How does a small protein grip a surface where greasy side chains sit among charged ones? That was the problem posed by this site on a ubiquitin-like protease family profile domain-containing protein from Mytilus galloprovincialis. Covering nonpolar groups generally pays, but taking water away from a charge is costly unless it finds a partner.

Target sequence: MRVRAGEEARQQRGYLEYDTDEDALPMSDAELEEALEGLPVDVRCAEELPADISHRPMTYVVNTDTCDGPGKHWVAFHFPSTGPAEFFDSLGRSPEYYHRRFRNVLIANGPQYRFSTTQVQPGSSDTCGLYCVHFVKMRYRNISMEDIVKDFSP

Starting minibinder, 91 residues: MSEKDKDKMTDEEVEKLVKRLAEIFEERVAEAVKKGDGEKAIIEQFFKAYQIFKDELASNDDPKAQREGLKRFIKKYDKALDIFEERKKKQ

Predicted complex (target, then binder):
Amino acid sequence: MRVRAGEEARQQRGYLEYDTDEDALPMSDAELEEALEGLPVDVRCAEELPADISHRPMTYVVNTDTCDGPGKHWVAFHFPSTGPAEFFDSLGRSPEYYHRRFRNVLIANGPQYRFSTTQVQPGSSDTCGLYCVHFVKMRYRNISMEDIVKDFSP
Amino acid sequence: MSEKDKDKMTDEEVEKLVKRLAEIFEERVAEAVKKGDGEKAIIEQFFKAYQIFKDELASNDDPKAQREGLKRFIKKYDKALDIFEERKKKQ
């Protein structure tokens, strides 16, 4: 069976709002693990993202940096019980912008994937971890990625 | 490392700070819901409250106190999500 991914994953229209004042709350991997305790979520560096997703639903909150790096940006990979895999990025970039493994894992684990295209966080902020926490918690409350991203707009 | 923990907060002071900040967060959530603001405003209010907590605990070398504080903020955040989930299901 060949896994085929749609490069034209559905775009999520959204609204950009910059908070230009402060972004002094980066979440560590330990803080993310605590915030998401009890959900089927693992926190990983880019190199640790598994090539095969053996169980659904499953979510990975992934730093775009290598494991030996200081950390750069948090994104989320969600593999729902049914339907395409999802990639959430509060900056609205595509998976391959960050790391070649990101797109490869998505296309290896389903015929299609979707990714968010709306920048919902300020570009200079360290709030990406909180946006990932929100996305994951709402996804496990059965709110779609489109609705989650739409609701970040006023 | 830290050879003196002057000005270090006690467990009771940490608990009082977290409770105070969580109350402020809850008030800001209630205000945002009344105004019809989106979830971004809630994330931003949580971010601000947690930033103050982390700044106040910068000199605290007790990881248990830090984890317990985060758990309490997350609990309040989860309650705020219930409000937005219910709104979405009604729309």

All structures and the effects of all changes were inferred from computer predictions, not measured.

The starting binder engaged the target through its third and fourth helices. Helix 3 lay against target Leu130, Tyr131, His134 and Phe152, while helix 4 formed salt bridges with target Glu34, Lys137, Arg141 and Asp151. A script chose changes to the binder, applying each set to the current lead.

The first candidate combined p.Lys35Asn in helix 2, p.Gly38Pro in a loop and p.Ile74Trp in helix 4. Lys35 had no lasting target contact, Gly38 grazed target Asp151, and Ile74 rested on target Ala35. Our calculations indicated that the changes favored complex formation, and this became the current lead. In a shifted pose, Trp74 kept target Ala35 and reached Leu130, Val133 and Lys137. Its broad ring plausibly bridged the target's helices, although the accompanying changes may have contributed.

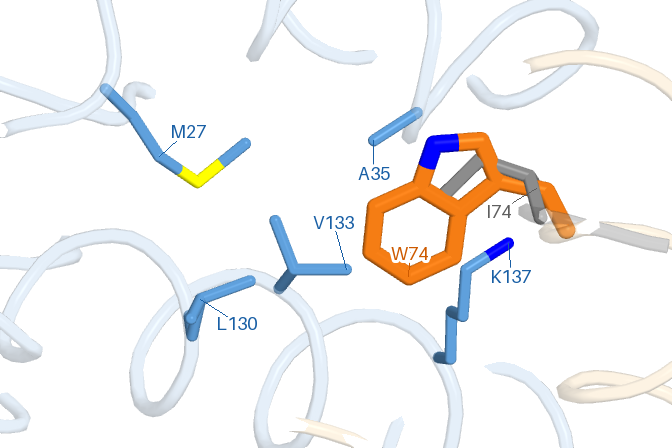
The p.Ile74Trp site, with the old side chain in gray, the new one in orange, and target residues including Ala35, Leu130, Val133 and Lys137 in blue. The close-ups each come from a single predicted structure, whose polar contacts are dashed; the text follows the consensus of the predictions, so the two can differ.

Next came p.Glu39Pro, p.Gln51Phe and p.Lys54Arg, all in helix 3. Glu39 sat near the like charge of target Asp151, Gln51 touched target Ala24 and the Leu25 backbone, and Lys54 bonded to that backbone and target Glu31. Introduced into this binder, the set was a predicted improvement for binding and was carried forward. The pose shifted, Phe51 lay against target Ala24, Thr127 and Leu130, and Arg54 added a hydrogen bond to the target's Pro26 backbone. Less repulsion, more nonpolar burial and extra hydrogen bonding could each have helped.

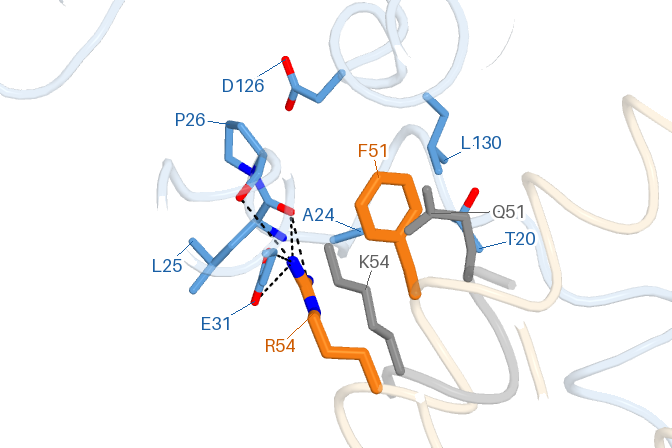
The p.Lys54Arg and p.Gln51Phe sites near target Ala24, Leu25, Pro26, Glu31 and Leu130, with the old binder laid onto the new pose.

In helix 4, p.Asp78Gly removed a carboxylate paired with target Lys137 and Arg141. Predicted binding after the change: unchanged, tentatively, so the current lead stayed. Gly78 retained only the backbone hydrogen bond to target Arg141. The lost salt bridges may have been worth little, as is common when water competes for the charges.

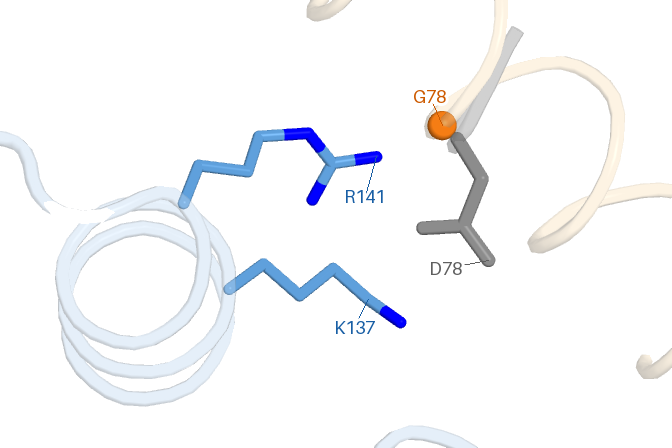
The p.Asp78Gly site beside target Lys137 and Arg141.

Another candidate joined p.Leu17Asn and p.Phe25Ile in helix 2 with p.Lys88Ile in helix 4. Leu17 had touched target Gln11, Phe25 had brushed target Tyr15, and Lys88 had paired with target Asp151. In the model, these changes probably made no difference to binding, and they were dropped. Neither helix 2 position held a contact, while Ile88 settled against target Ile143, perhaps trading charge pairing for comparable nonpolar contact.

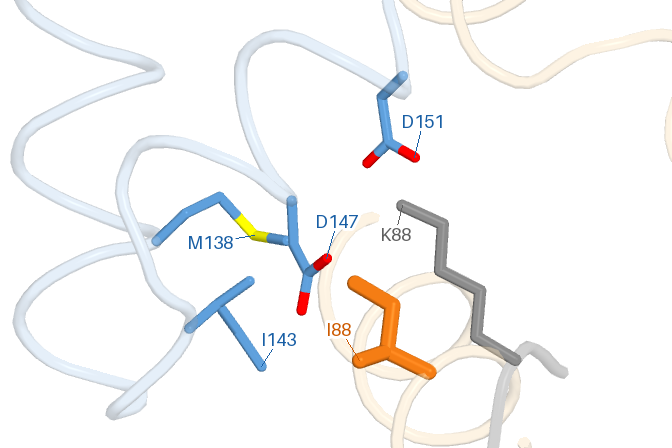
The p.Lys88Ile site near target Met138, Ile143 and Asp151, with the old binder laid onto the new pose.

Then p.Glu13Ala in helix 2 accompanied p.Lys40Arg and p.Phe47Tyr in helix 3. Glu13 had no regular target partner, Lys40 held target Phe152, and Phe47 nestled against target Leu130, Tyr131 and His134. Our calculations indicated that the combination disfavored complex formation, and it was set aside. Arg40 added a bond to the target's Val120 backbone, while Tyr47 bonded to the target's Leu130 backbone and left His134. The added hydroxyl may have pulled the ring from a better seat.

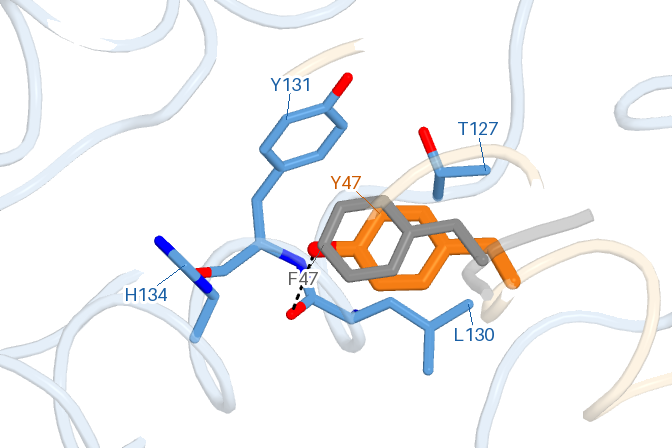
The p.Phe47Tyr site among target Thr127, Leu130, Tyr131 and His134.

On its own, p.Phe25Lys replaced the helix 2 ring that skimmed target Tyr15. Introduced into this binder, it was neutral for predicted binding and was not kept. Lys25 found no lasting target partner, suggesting that the ring's glancing contact mattered little.

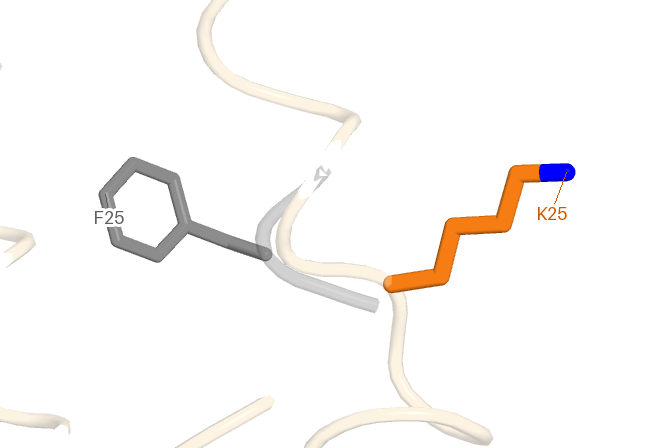
The p.Phe25Lys site, with the old binder laid onto the new pose and no target residue close enough to draw.

The next set was p.Phe51Glu and p.Phe53Met in helix 3, with p.Glu85Trp in helix 4. Phe51 had covered target Ala24, Thr127 and Leu130, Phe53 had no stable target contact, and Glu85 had leaned on target Met138 and Ile143. Predicted binding after these changes: reduced, tentatively, leaving the current lead in place. Glu51 only grazed the ring's former partners, while Trp85 kept target Met138 and bonded to Asp151. Putting a charge beside a largely nonpolar patch was a likely cost, though it was not tested alone.

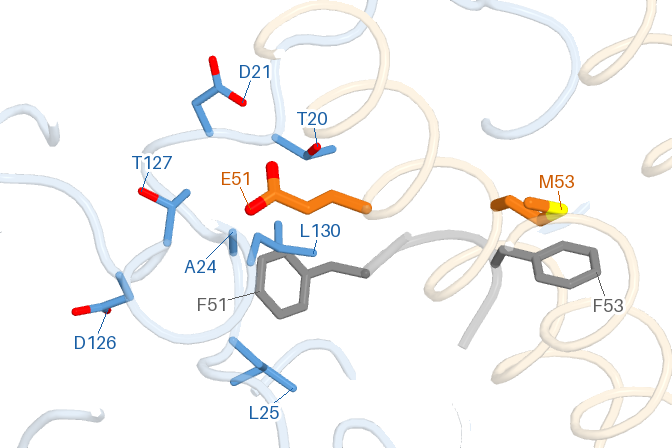
The p.Phe51Glu and p.Phe53Met sites, with target residues including Asp21, Ala24, Thr127 and Leu130.

Spanning helices 3 and 4, another candidate carried p.Ile43Asp, p.Arg54Leu and p.Trp74Thr. Ile43 had sat against target His134 and Phe152, Arg54 had held target Glu31 and the nearby loop backbone, and Trp74 had stretched from target Ala35 to Lys137. By prediction, the trio probably impaired binding severely, and it was discarded. The binder could not be placed reliably, so no new contacts could be read. Losing nonpolar bulk and a polar anchor together may have been too much.

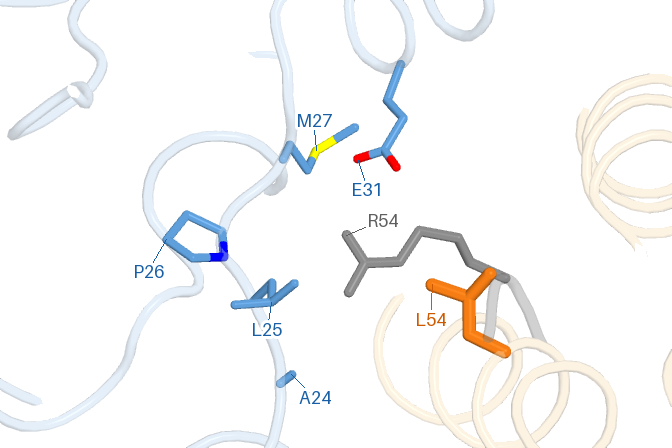
The p.Arg54Leu site near target Leu25, Pro26 and Glu31, with the variant laid onto the earlier design's pose.

The changes p.Arg28Met, p.Tyr50Leu and p.Trp74Tyr fell in helices 2, 3 and 4. Arg28 had touched target Leu16; Tyr50, target Met27 and Leu130; and Trp74, target Ala35, Leu130, Val133 and Lys137. Our calculations indicated that they strongly disfavored complex formation, so the current lead stood. Met28 lost contact, Leu50 kept only target Leu130, and Tyr74 kept only target Ala35. The smaller side chains apparently could not span the same surface.

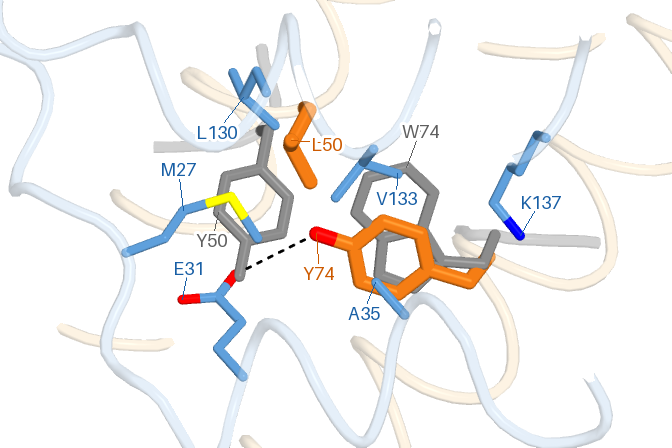
The p.Trp74Tyr and p.Tyr50Leu sites near target Met27, Ala35, Leu130, Val133 and Lys137.

Back in helix 2, p.Arg20Gln removed a charge with no persistent target partner. In this binder, it was a neutral change for computed binding and was left behind. Gln20 was equally unengaged, which probably explained the indifference.

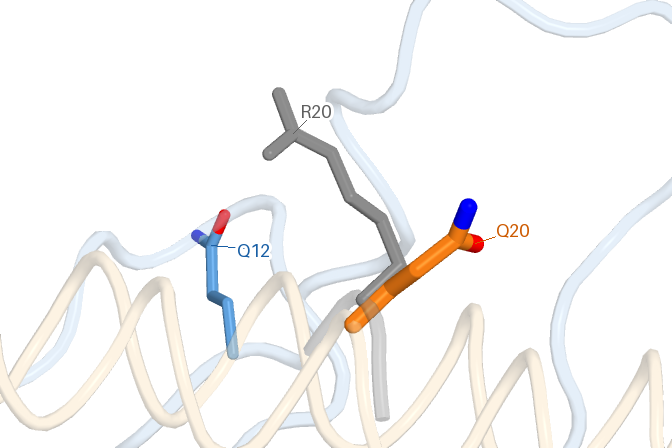
The p.Arg20Gln site with target Gln12.

In helix 4, p.Arg72Gln likewise removed a charge with no persistent target partner. Predicted binding after the change: improved, tentatively, and this candidate became the current lead. Gln72 made no lasting target contact either, so the contacts did not explain the gain.

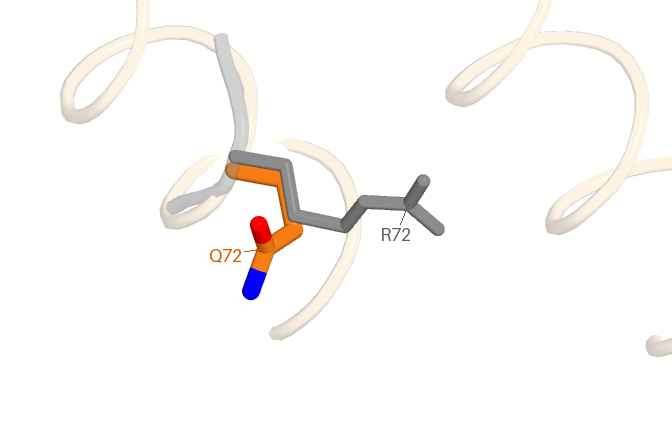
The p.Arg72Gln site, with no target residue close enough to draw.

Helix 3 then received p.Glu44Asp, p.Phe47Trp and p.Phe53Met. Glu44 had hydrogen-bonded to target Tyr131, Phe47 had rested on target Leu130, Tyr131 and His134, and Phe53 had no regular target partner. The set probably impaired binding, as modelled, and was not adopted. Asp44 lost the hydrogen bond, and Trp47 exchanged target His134 for Phe152, whose backbone bond to binder Lys40 disappeared. The shorter acid may have fallen out of reach while the larger ring disturbed its neighbors.

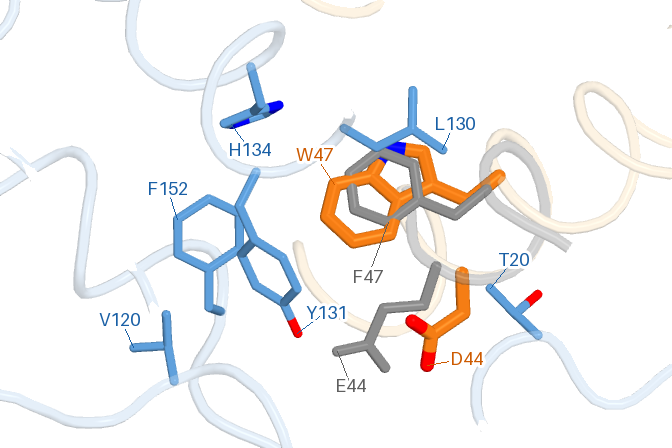
The p.Phe47Trp and p.Glu44Asp sites near target Leu130, Tyr131, His134 and Phe152.

In helix 1, p.Glu3Lys reversed a charge that had no consistent target contact. Our calculations indicated that it was neutral toward complex formation, and the current lead remained. Lys3 also found no steady partner, so the sign of this charge seemed unimportant.

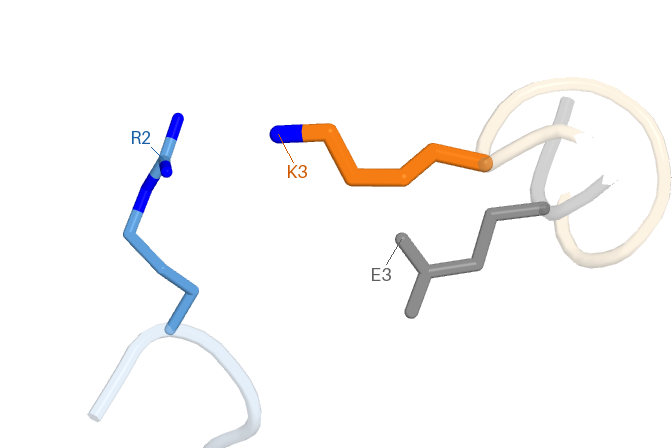
The p.Glu3Lys site with target Arg2.

The same p.Glu3Lys change returned alongside p.Arg67Lys and p.Leu70Met in helix 4, where Arg67 had brushed target Glu34 and Leu70 had lain against it. Introduced together, they were neutral for predicted binding and were not retained. Lys67 and Met70 reproduced those contacts, presumably because each preserved its predecessor's chemical character.

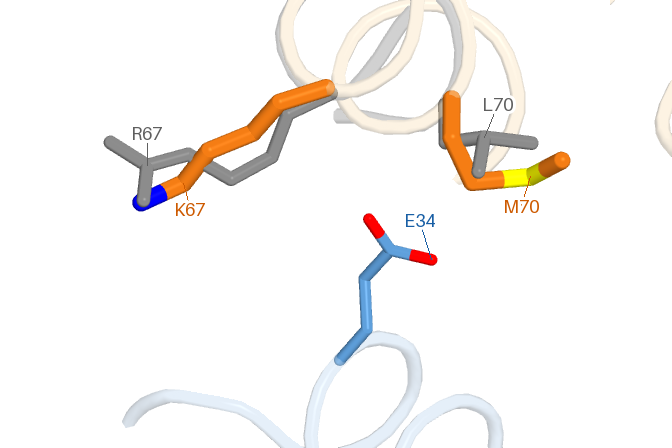
The p.Leu70Met and p.Arg67Lys sites beside target Glu34.

A further candidate combined p.Ile43Val and p.Glu44Arg in helix 3 with p.Arg67Leu in helix 4. Ile43 had contacted target His134 and Phe152, Glu44 had bonded to target Tyr131, and Arg67 had skimmed target Glu34. Predicted binding after these changes: reduced, tentatively, so they were dropped. The replacements kept those partners, and Arg44 even reached the target's Val120 backbone. However, binder Lys40 lost its bond to the target's Phe152 backbone, and binder Asp78 its salt bridge to target Arg141, perhaps signs of a poorer overall fit.

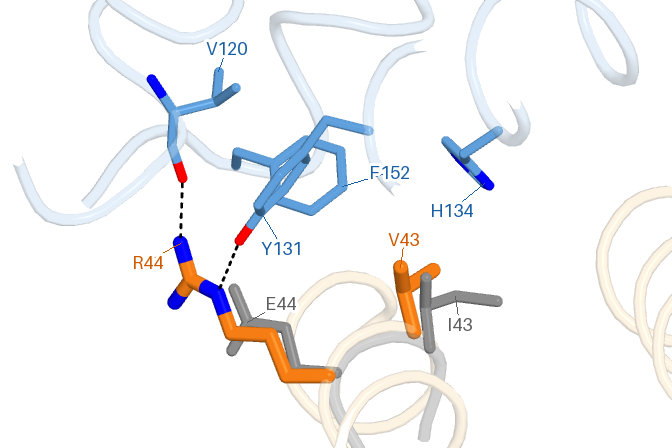
The p.Glu44Arg and p.Ile43Val sites near target Val120, Tyr131, His134 and Phe152.

The best design overall carried p.Lys35Asn, p.Gly38Pro, p.Glu39Pro, p.Gln51Phe, p.Lys54Arg, p.Arg72Gln and p.Ile74Trp. Its predicted binding was far better than the starting binder's, and its interface was modelled with confidence.

Final sequence: MSEKDKDKMTDEEVEKLVKRLAEIFEERVAEAVKNGDPPKAIIEQFFKAYFIFRDELASNDDPKAQREGLKQFWKKYDKALDIFEERKKKQ

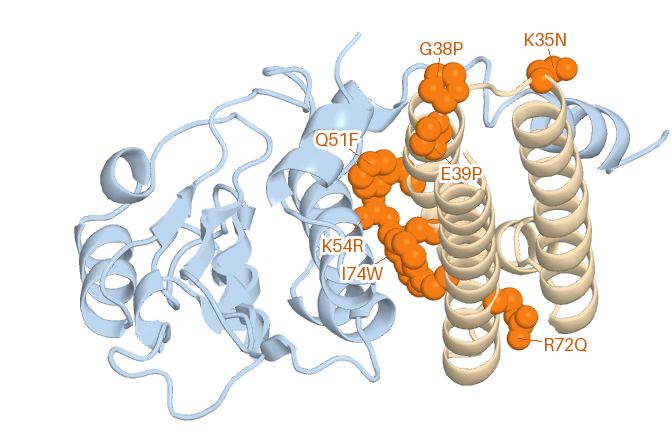
The whole final complex, with the target in pale blue, the binder in pale orange and side chains that differ from the start as orange spheres.

For this target, the predictions favored a broad aromatic center on the binder: Phe47, Tyr50, Phe51 and Trp74 gathered around target Leu130, with nonpolar Ile43 against target His134 and Phe152. Around that center, the favored design used long polar side chains, with Arg54 reaching target Glu31 and the Leu25 backbone, Glu44 reaching target Tyr131, and Lys40 the target's Phe152 backbone. Binder Tyr77, Leu81 and Asp82 met the target's Lys137 to Arg141 stretch but were never varied, while positions 3, 20, 25 and 78 tolerated the single changes tried.

The predictions disfavored sets that put acids at binder positions 43 or 51, shrank the rings at 50 and 74, enlarged Phe47 or replaced Glu44. Those changes came in groups, so individual blame remained uncertain. Overall, the models favored well-fitted nonpolar coverage, and an extra hydrogen bond was no guarantee of a gain.